# Substitutions in a minibinder against a sulfurtransferase

The target is a sulfurtransferase from unclassified Enterobacteriaceae.

Target sequence: MYNKKSQNFFWNKKLAEKIALKEGIILTLDHWEIIYLLRMLYKKFNTIPNVRMLILSLKKKHGNLKGNSTHIFNLFPKGPIQQASKIAGLPKSNICL

Starting binder sequence: HSDSELREKVEMLINKMRMFSEFILDVAVDEESFGLIMADYREYRRGYKKVKKQVPDDEAGRERLKAAREILDKNAREYRERYAEALAQ

Co-folded model of the target and the binder:
């Protein structure tokens, strides 16, 4: 069974930068790594990771220096998944498990 | 509507379990990674039990949910075994 909210998203780097600025964030290369990671995971699995999975994915791709809670919360202070998924133009989910 | 909401919840859980099950195949076998993996595994197992109670026996997606959970359990056991092997060296 496929996700019924499958859809094409209009998104580009300029839009992401506008959203980030409203969040008080100036996007750096480190931010973009996480933003593109979330978009890739969403394309593949039609869902977004939680914080622990984000940490694990960053550990694998970029090592422990970036794959840790301190690094990702420094980049996205109000909530890494919340802010990064919003900037990445990914759909909001209100369903709790 | 409640039936539509339940179907969305089932699909979301299936997708998250699928994503986690794939992550676990490549995760390093160290203490910090083990802790993160087992915390997520426990969370998805709790979610499975909760959602399963809401799904009628003949509801579409019930078998897909079970299949996703079976793969989740298999991959978690395999990861736990790899971690135990790493500690024994």
């Amino acid at each position: 069974m496929y996700n019924k909210k499958s859809q094409n998203f209009f998104w580009n780097k300029k839009l992401a930068e506008k959203i980030a600025l409203k969040e008080g964030i100036i996007l750096t290369l480190d931010h973009w790594e996480i933003i593109y990671l979330l978009r890739m995971l969403y394309k593949k699995f039609n869902t977004i990771p939680n914080v622990r999975m984000l940490i694990l994915s960053l550990k694998k791709k970029h090592g422990n220096l970036k794959g840790n809670s301190t690094h990702i919360f420094n980049l996205f202070p109000k909530g890494p998944i919340q802010q990064a998924s919003k900037i990445a133009g990914l759909p909001k989910s209100n369903i709790c498990l | 509507h409640s039936d539509s909401e339940l179907r969305e919840k089932v699909e979301m859980l299936i997708n998250k379990m699928r994503m986690f099950s794939e992550f676990i195949l490549d995760v390093a076998v160290d203490e910090e990674s083990f802790g993160l993996i087992m915390a997520d595994y426990r969370e998805y197992r709790r979610g499975y039990k909760k959602v399963k109670k809401q799904v009628p026996d003949d509801e579409a997606g019930r078998e897909r949910l079970k299949a996703a959970r079976e793969i989740l359990d298999k991959n978690a056991r395999e990861y736990r075994e790899r971690y135990a092997e790493a500690l024994a060296q």

All structures here are predictions, and each effect on binding is judged from a model's assessment of the interface rather than measured.

## 1. E11R/R64A

E11R/R64A is a poorer predicted binder than the starting design, which remains the template. Neither Glu11 in the binder's first helix nor Arg64 in its third holds a steady target contact. The new Arg11 only grazes target Asn46, and Ala64 touches no target residue, so the contacts leave the decline unexplained.

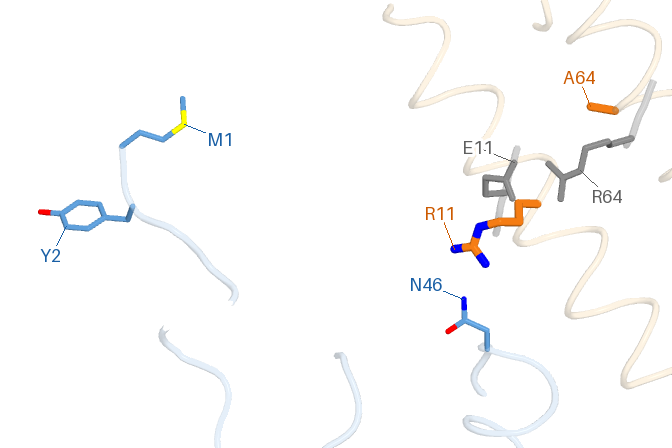
E11R/R64A with target Met1, Tyr2 and Asn46; close-ups show old side chains in gray, new ones in orange and target residues in blue. Here and below, any dashes link polar atoms that lie close in one sampled model; the text follows the consensus of the predictions, so the two can differ.

## 2. E22T/F23Y

Predicted binding is essentially unchanged with E22T/F23Y, and the template stays. In helix 1, Thr22 still rests against target Phe45 but lacks the glutamate's salt bridge to Lys44. Tyr23 keeps target Met53 and trades Leu41 and Ser57 for Leu56. The salt bridge appears dispensable.

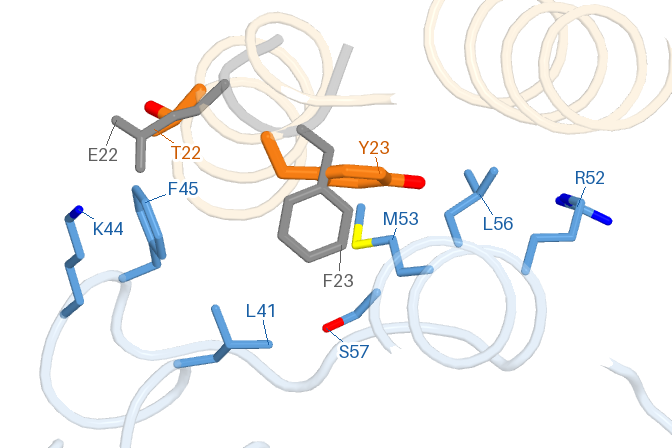
E22T/F23Y beside target Leu41, Lys44, Phe45, Met53, Leu56 and Ser57.

## 3. F23M/A28V

F23M/A28V gives a better predicted binder and becomes the template. Met23 retains the phenylalanine's contacts with target Leu41, Met53 and Ser57 and adds a backbone hydrogen bond to Lys60, which loses its salt bridge with binder Asp26. Flexible methionine may settle more easily here than a ring. Loop position 28 has no steady target contact before or after, but a contribution from valine cannot be excluded.

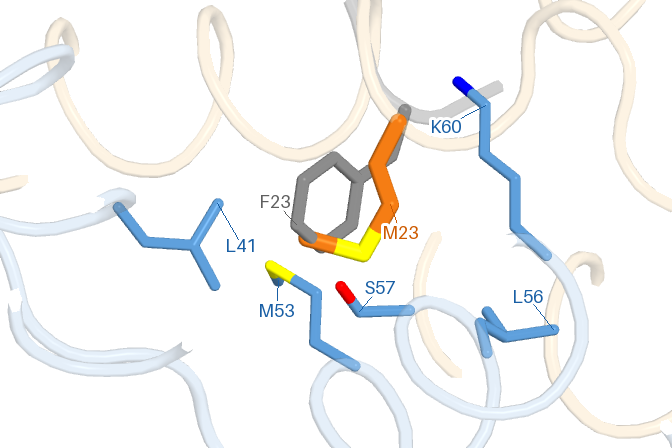
F23M among target Leu41, Met53, Leu56, Ser57 and Lys60.

## 4. R18K/E32R

With R18K/E32R the predicted binder is poorer, and neither substitution is kept. Lys18 only brushes target Phe45, against which arginine lies closely. In helix 2, Arg32 gives up the glutamate's packing and salt bridge with target Lys59, plausibly because like charges repel. The bridge from binder Asp26 to target Lys60 returns, apparently without compensating.

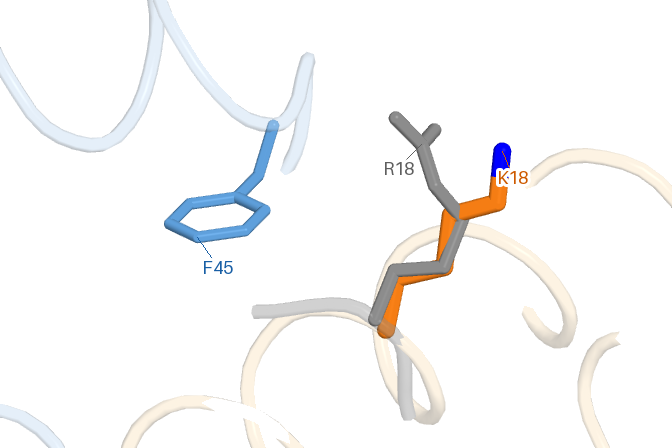
R18K next to target Phe45.

## 5. M23Q/V27Q

M23Q/V27Q is a comparable predicted binder, so the template stands. Gln23 stays against target Met53, loses Leu41 and Lys60, and hydrogen bonds to Ser57. Where Val27 makes only glancing contacts, Gln27 lies against target Leu56 and hydrogen bonds to its backbone. These polar bonds may offset the lost hydrophobic contact.

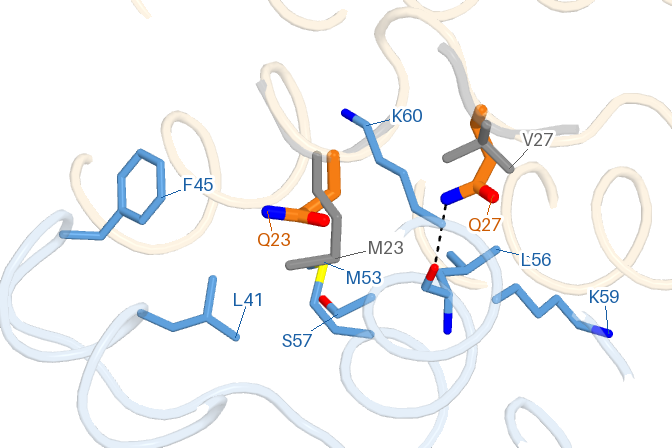
M23Q/V27Q near target Leu41, Met53, Leu56, Ser57 and Lys60.

## 6. N15H/D40H

N15H/D40H makes a far poorer predicted binder and is dropped. In the template, Asn15 sits against target Thr47, while Asp40 in helix 2 hydrogen bonds to target Asn50 and pairs with Arg52. The mutant cannot be placed on the target with confidence, so its contacts are unknown. Losing the carboxylate is a plausible cause, although the bulkier His15 could also matter.

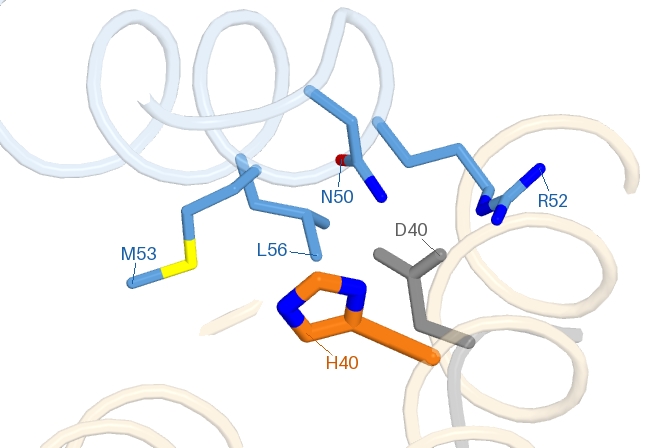
D40H with target Asn50, Arg52, Met53 and Leu56.

## 7. E22F/M38R

The E22F/M38R mutant is a better predicted binder and takes over as the template. Phe22 gives up the salt bridge to target Lys44 and lies against both Leu41 and Phe45, suggesting that this patch rewards a large hydrophobic ring. Nearby, binder Met19 gains target Ile48 and Val27 gains Ser57, while Met23 loses Ser57 and Lys60. Position 38 in helix 2 makes no steady target contact with either side chain, but its effect is not tested separately.

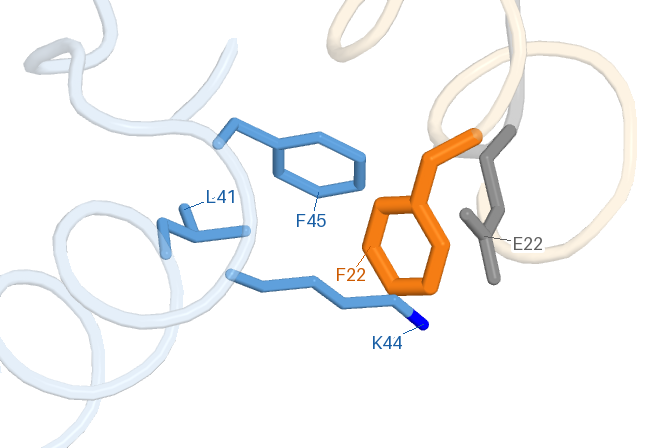
E22F beside target Leu41, Lys44 and Phe45.

## 8. F22I/Y44R

F22I/Y44R is a much poorer predicted binder, leaving the template in place. Ile22 keeps target Phe45 and gains a backbone hydrogen bond to Lys60, but loses Leu41, as does binder Met19. In helix 2, Arg44 abandons the tyrosine's contact with target Leu97 and brings positive charge close to target Arg52. Reduced packing and repulsion may both contribute.

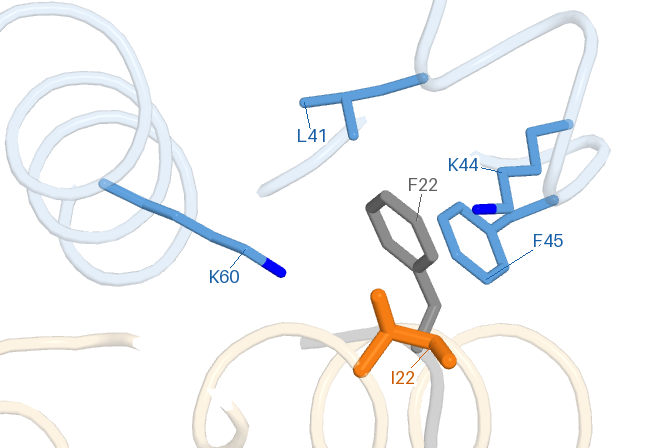
F22I with target Leu41, Lys44, Phe45 and Lys60.

## 9. E8A/M19L

E8A/M19L is neither a better nor a poorer predicted binder, and is not adopted. Early in helix 1, Ala8 touches target Ile95 as glutamate does. Leu19 keeps target Phe45, Thr47, Pro49 and Met53 but lacks methionine's reach to Leu41 and Ile48. Binder Lys16 also lets go of target Thr47, at no evident net cost.

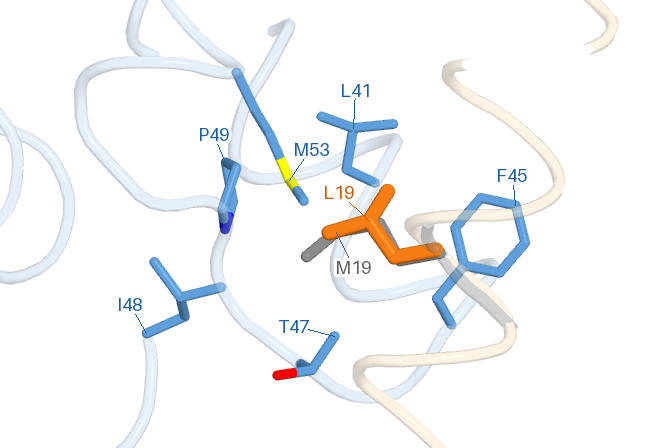
M19L among target Leu41, Phe45, Thr47, Ile48, Pro49 and Met53.

## 10. K16Q/M19L

K16Q/M19L yields a similar predicted binder, and the template is retained. Gln16 preserves lysine's hydrogen bond to target Thr47, loses Leu97 and adds a hydrogen bond to the Ile48 backbone. Leu19 again misses target Leu41 and Ile48. Position 16 seems not to need a positive charge.

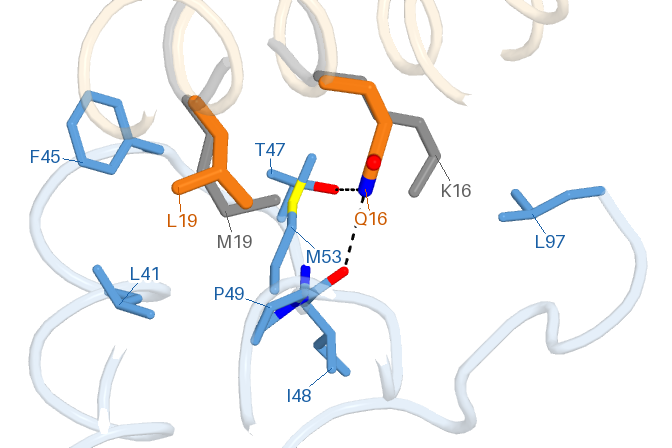
K16Q/M19L near target Leu41, Thr47, Ile48, Met53 and Leu97.

## 11. M12Y/K50R

Predicted binding holds level with M12Y/K50R, which is not carried forward. Tyr12 covers target Ile95 and Leu97 as methionine does, so this surface seems to accept either shape. In helix 2, Arg50 leans on target Leu97 instead of hydrogen bonding to its backbone as lysine does.

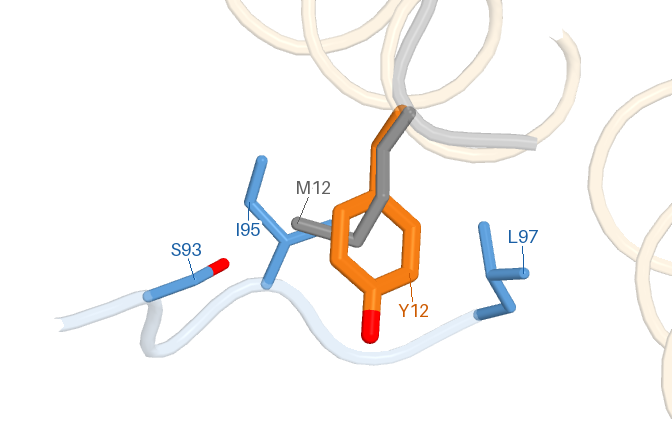
M12Y beside target Ser93, Ile95 and Leu97.

## 12. E8A/D26T

E8A/D26T comes out as an equivalent predicted binder, so the template is unchanged. Ala8 now only skims target Ile95. Late in helix 1, Thr26 keeps the aspartate's backbone hydrogen bond to target Lys60, a kind of contact that needs no acidic side chain.

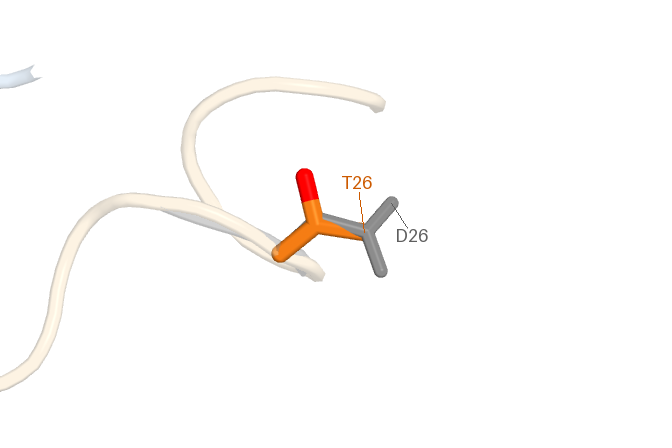
D26T, with no target residue near enough to be drawn.

## 13. E8N/V27M

A poorer predicted binder results from E8N/V27M, and it is set aside. Asn8 loses target Ile95, and Met27 lies against target Leu56 and Lys59 instead of Ser57. Binder Asp30 loses its salt bridge to target Lys59, and Asp26 its hydrogen bond to Lys60. Methionine may disturb these polar contacts, though the similarly long Gln27 is tolerated in mutant 5 and Asn8 may share responsibility.

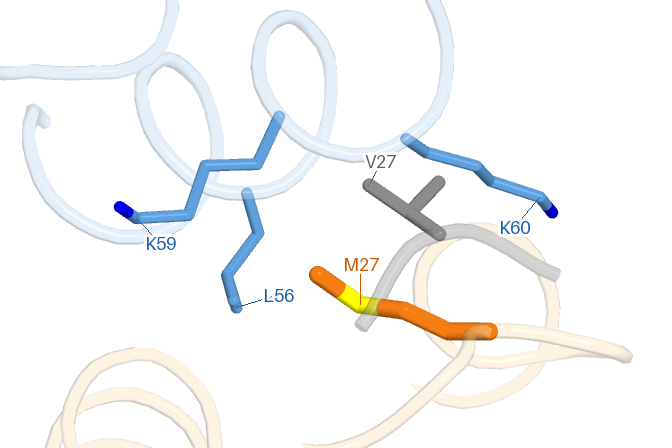
V27M with target Leu56, Lys59 and Lys60, the old binder laid onto the new pose.

## 14. F22Q/D30W

F22Q/D30W is a far poorer predicted binder and is discarded. It removes the ring that covers target Leu41 and Phe45, along with the loop carboxylate that pairs with target Lys59. No reliable binding arrangement emerges to show new contacts. Earlier templates accommodate polar Glu22, so Trp30 may account for part of the drop.

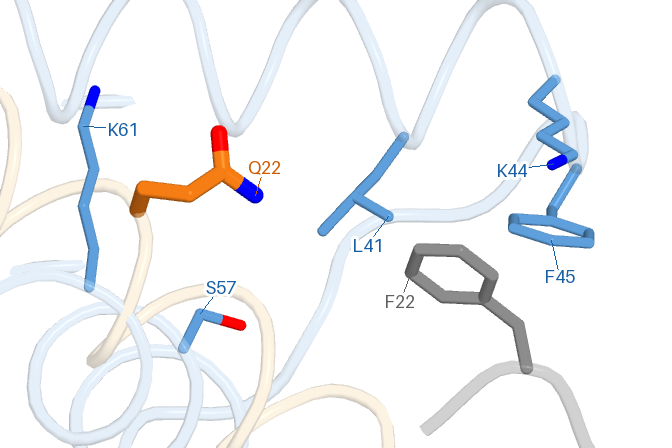
F22Q near target Leu41, Lys44 and Phe45, the mutant laid onto the template's pose.

## 15. F22L/E43D

F22L/E43D also makes a poorer predicted binder, and the template remains. Like isoleucine, Leu22 touches target Phe45 and makes a backbone hydrogen bond to Lys60, but misses Leu41. In helix 2, Asp43 forms a salt bridge with target Arg52, whereas glutamate only grazes Leu97. A decline despite this new bridge suggests that leucine substitutes inadequately for the ring.

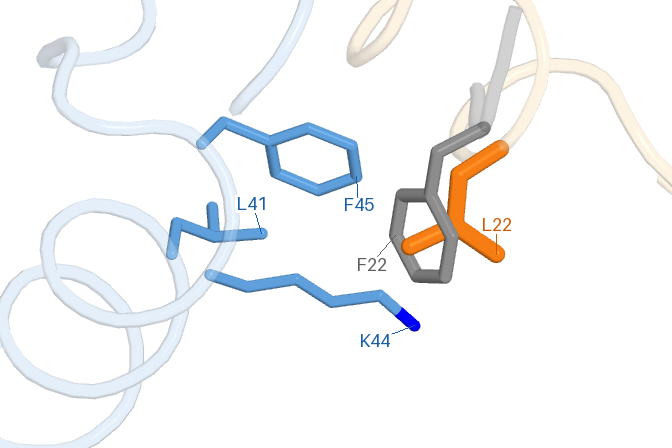
F22L beside target Leu41, Lys44 and Phe45.

## 16. M19L/R69K

M19L/R69K leaves predicted binding about where it is and is not kept. Leu19 once more holds target Phe45, Thr47, Pro49 and Met53 without Leu41 or Ile48. Position 69 in helix 3 has no steady target contact as arginine or lysine.

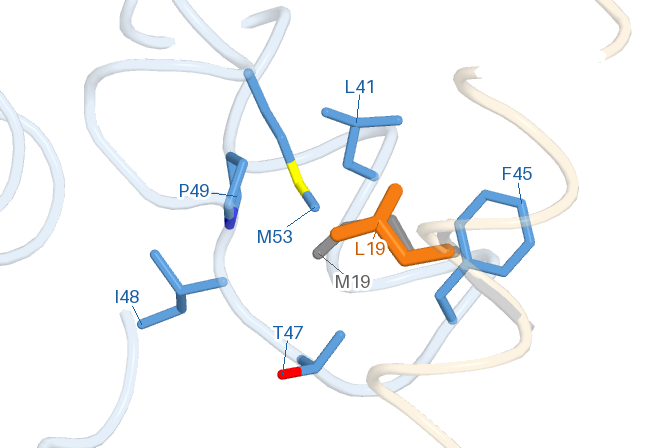
M19L with target Leu41, Phe45, Thr47, Ile48, Pro49 and Met53.

## What the predictions favor

The best design is mutant 7, carrying E22F/F23M/A28V/M38R, and it is a far better predicted binder than the start.

Final binder sequence: HSDSELREKVEMLINKMRMFSFMILDVVVDEESFGLIRADYREYRRGYKKVKKQVPDDEAGRERLKAAREILDKNAREYRERYAEALAQ

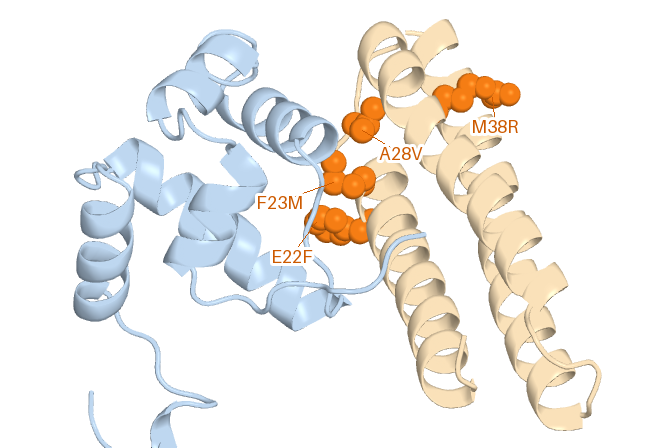
The final complex, with the target pale blue, the binder pale orange and side chains that differ from the start as orange spheres.

The predictions favor a hydrophobic face on binder helix 1 against target Leu41, Phe45, Pro49 and Met53. Phenylalanine is the preferred residue tried at position 22, methionine or leucine serves at 19, and methionine suits 23, where glutamine is tolerated alongside Gln27. Binder position 12 accepts methionine or tyrosine against target Ile95 and Leu97, and position 16 accepts lysine or glutamine as a hydrogen bond partner for target Thr47.

Around this face, the predictions favor acidic residues toward the target's positive charges: Asp40 at Arg52, and Asp30 or Glu32 at Lys59. The salt bridges to target Lys44 and Lys60 appear expendable.

Substitutions to avoid are those that remove these acids, put arginine at binder position 32 or 44, or replace Phe22 with a smaller side chain. Every mutant changes two positions, so each of these preferences is an inference from paired substitutions.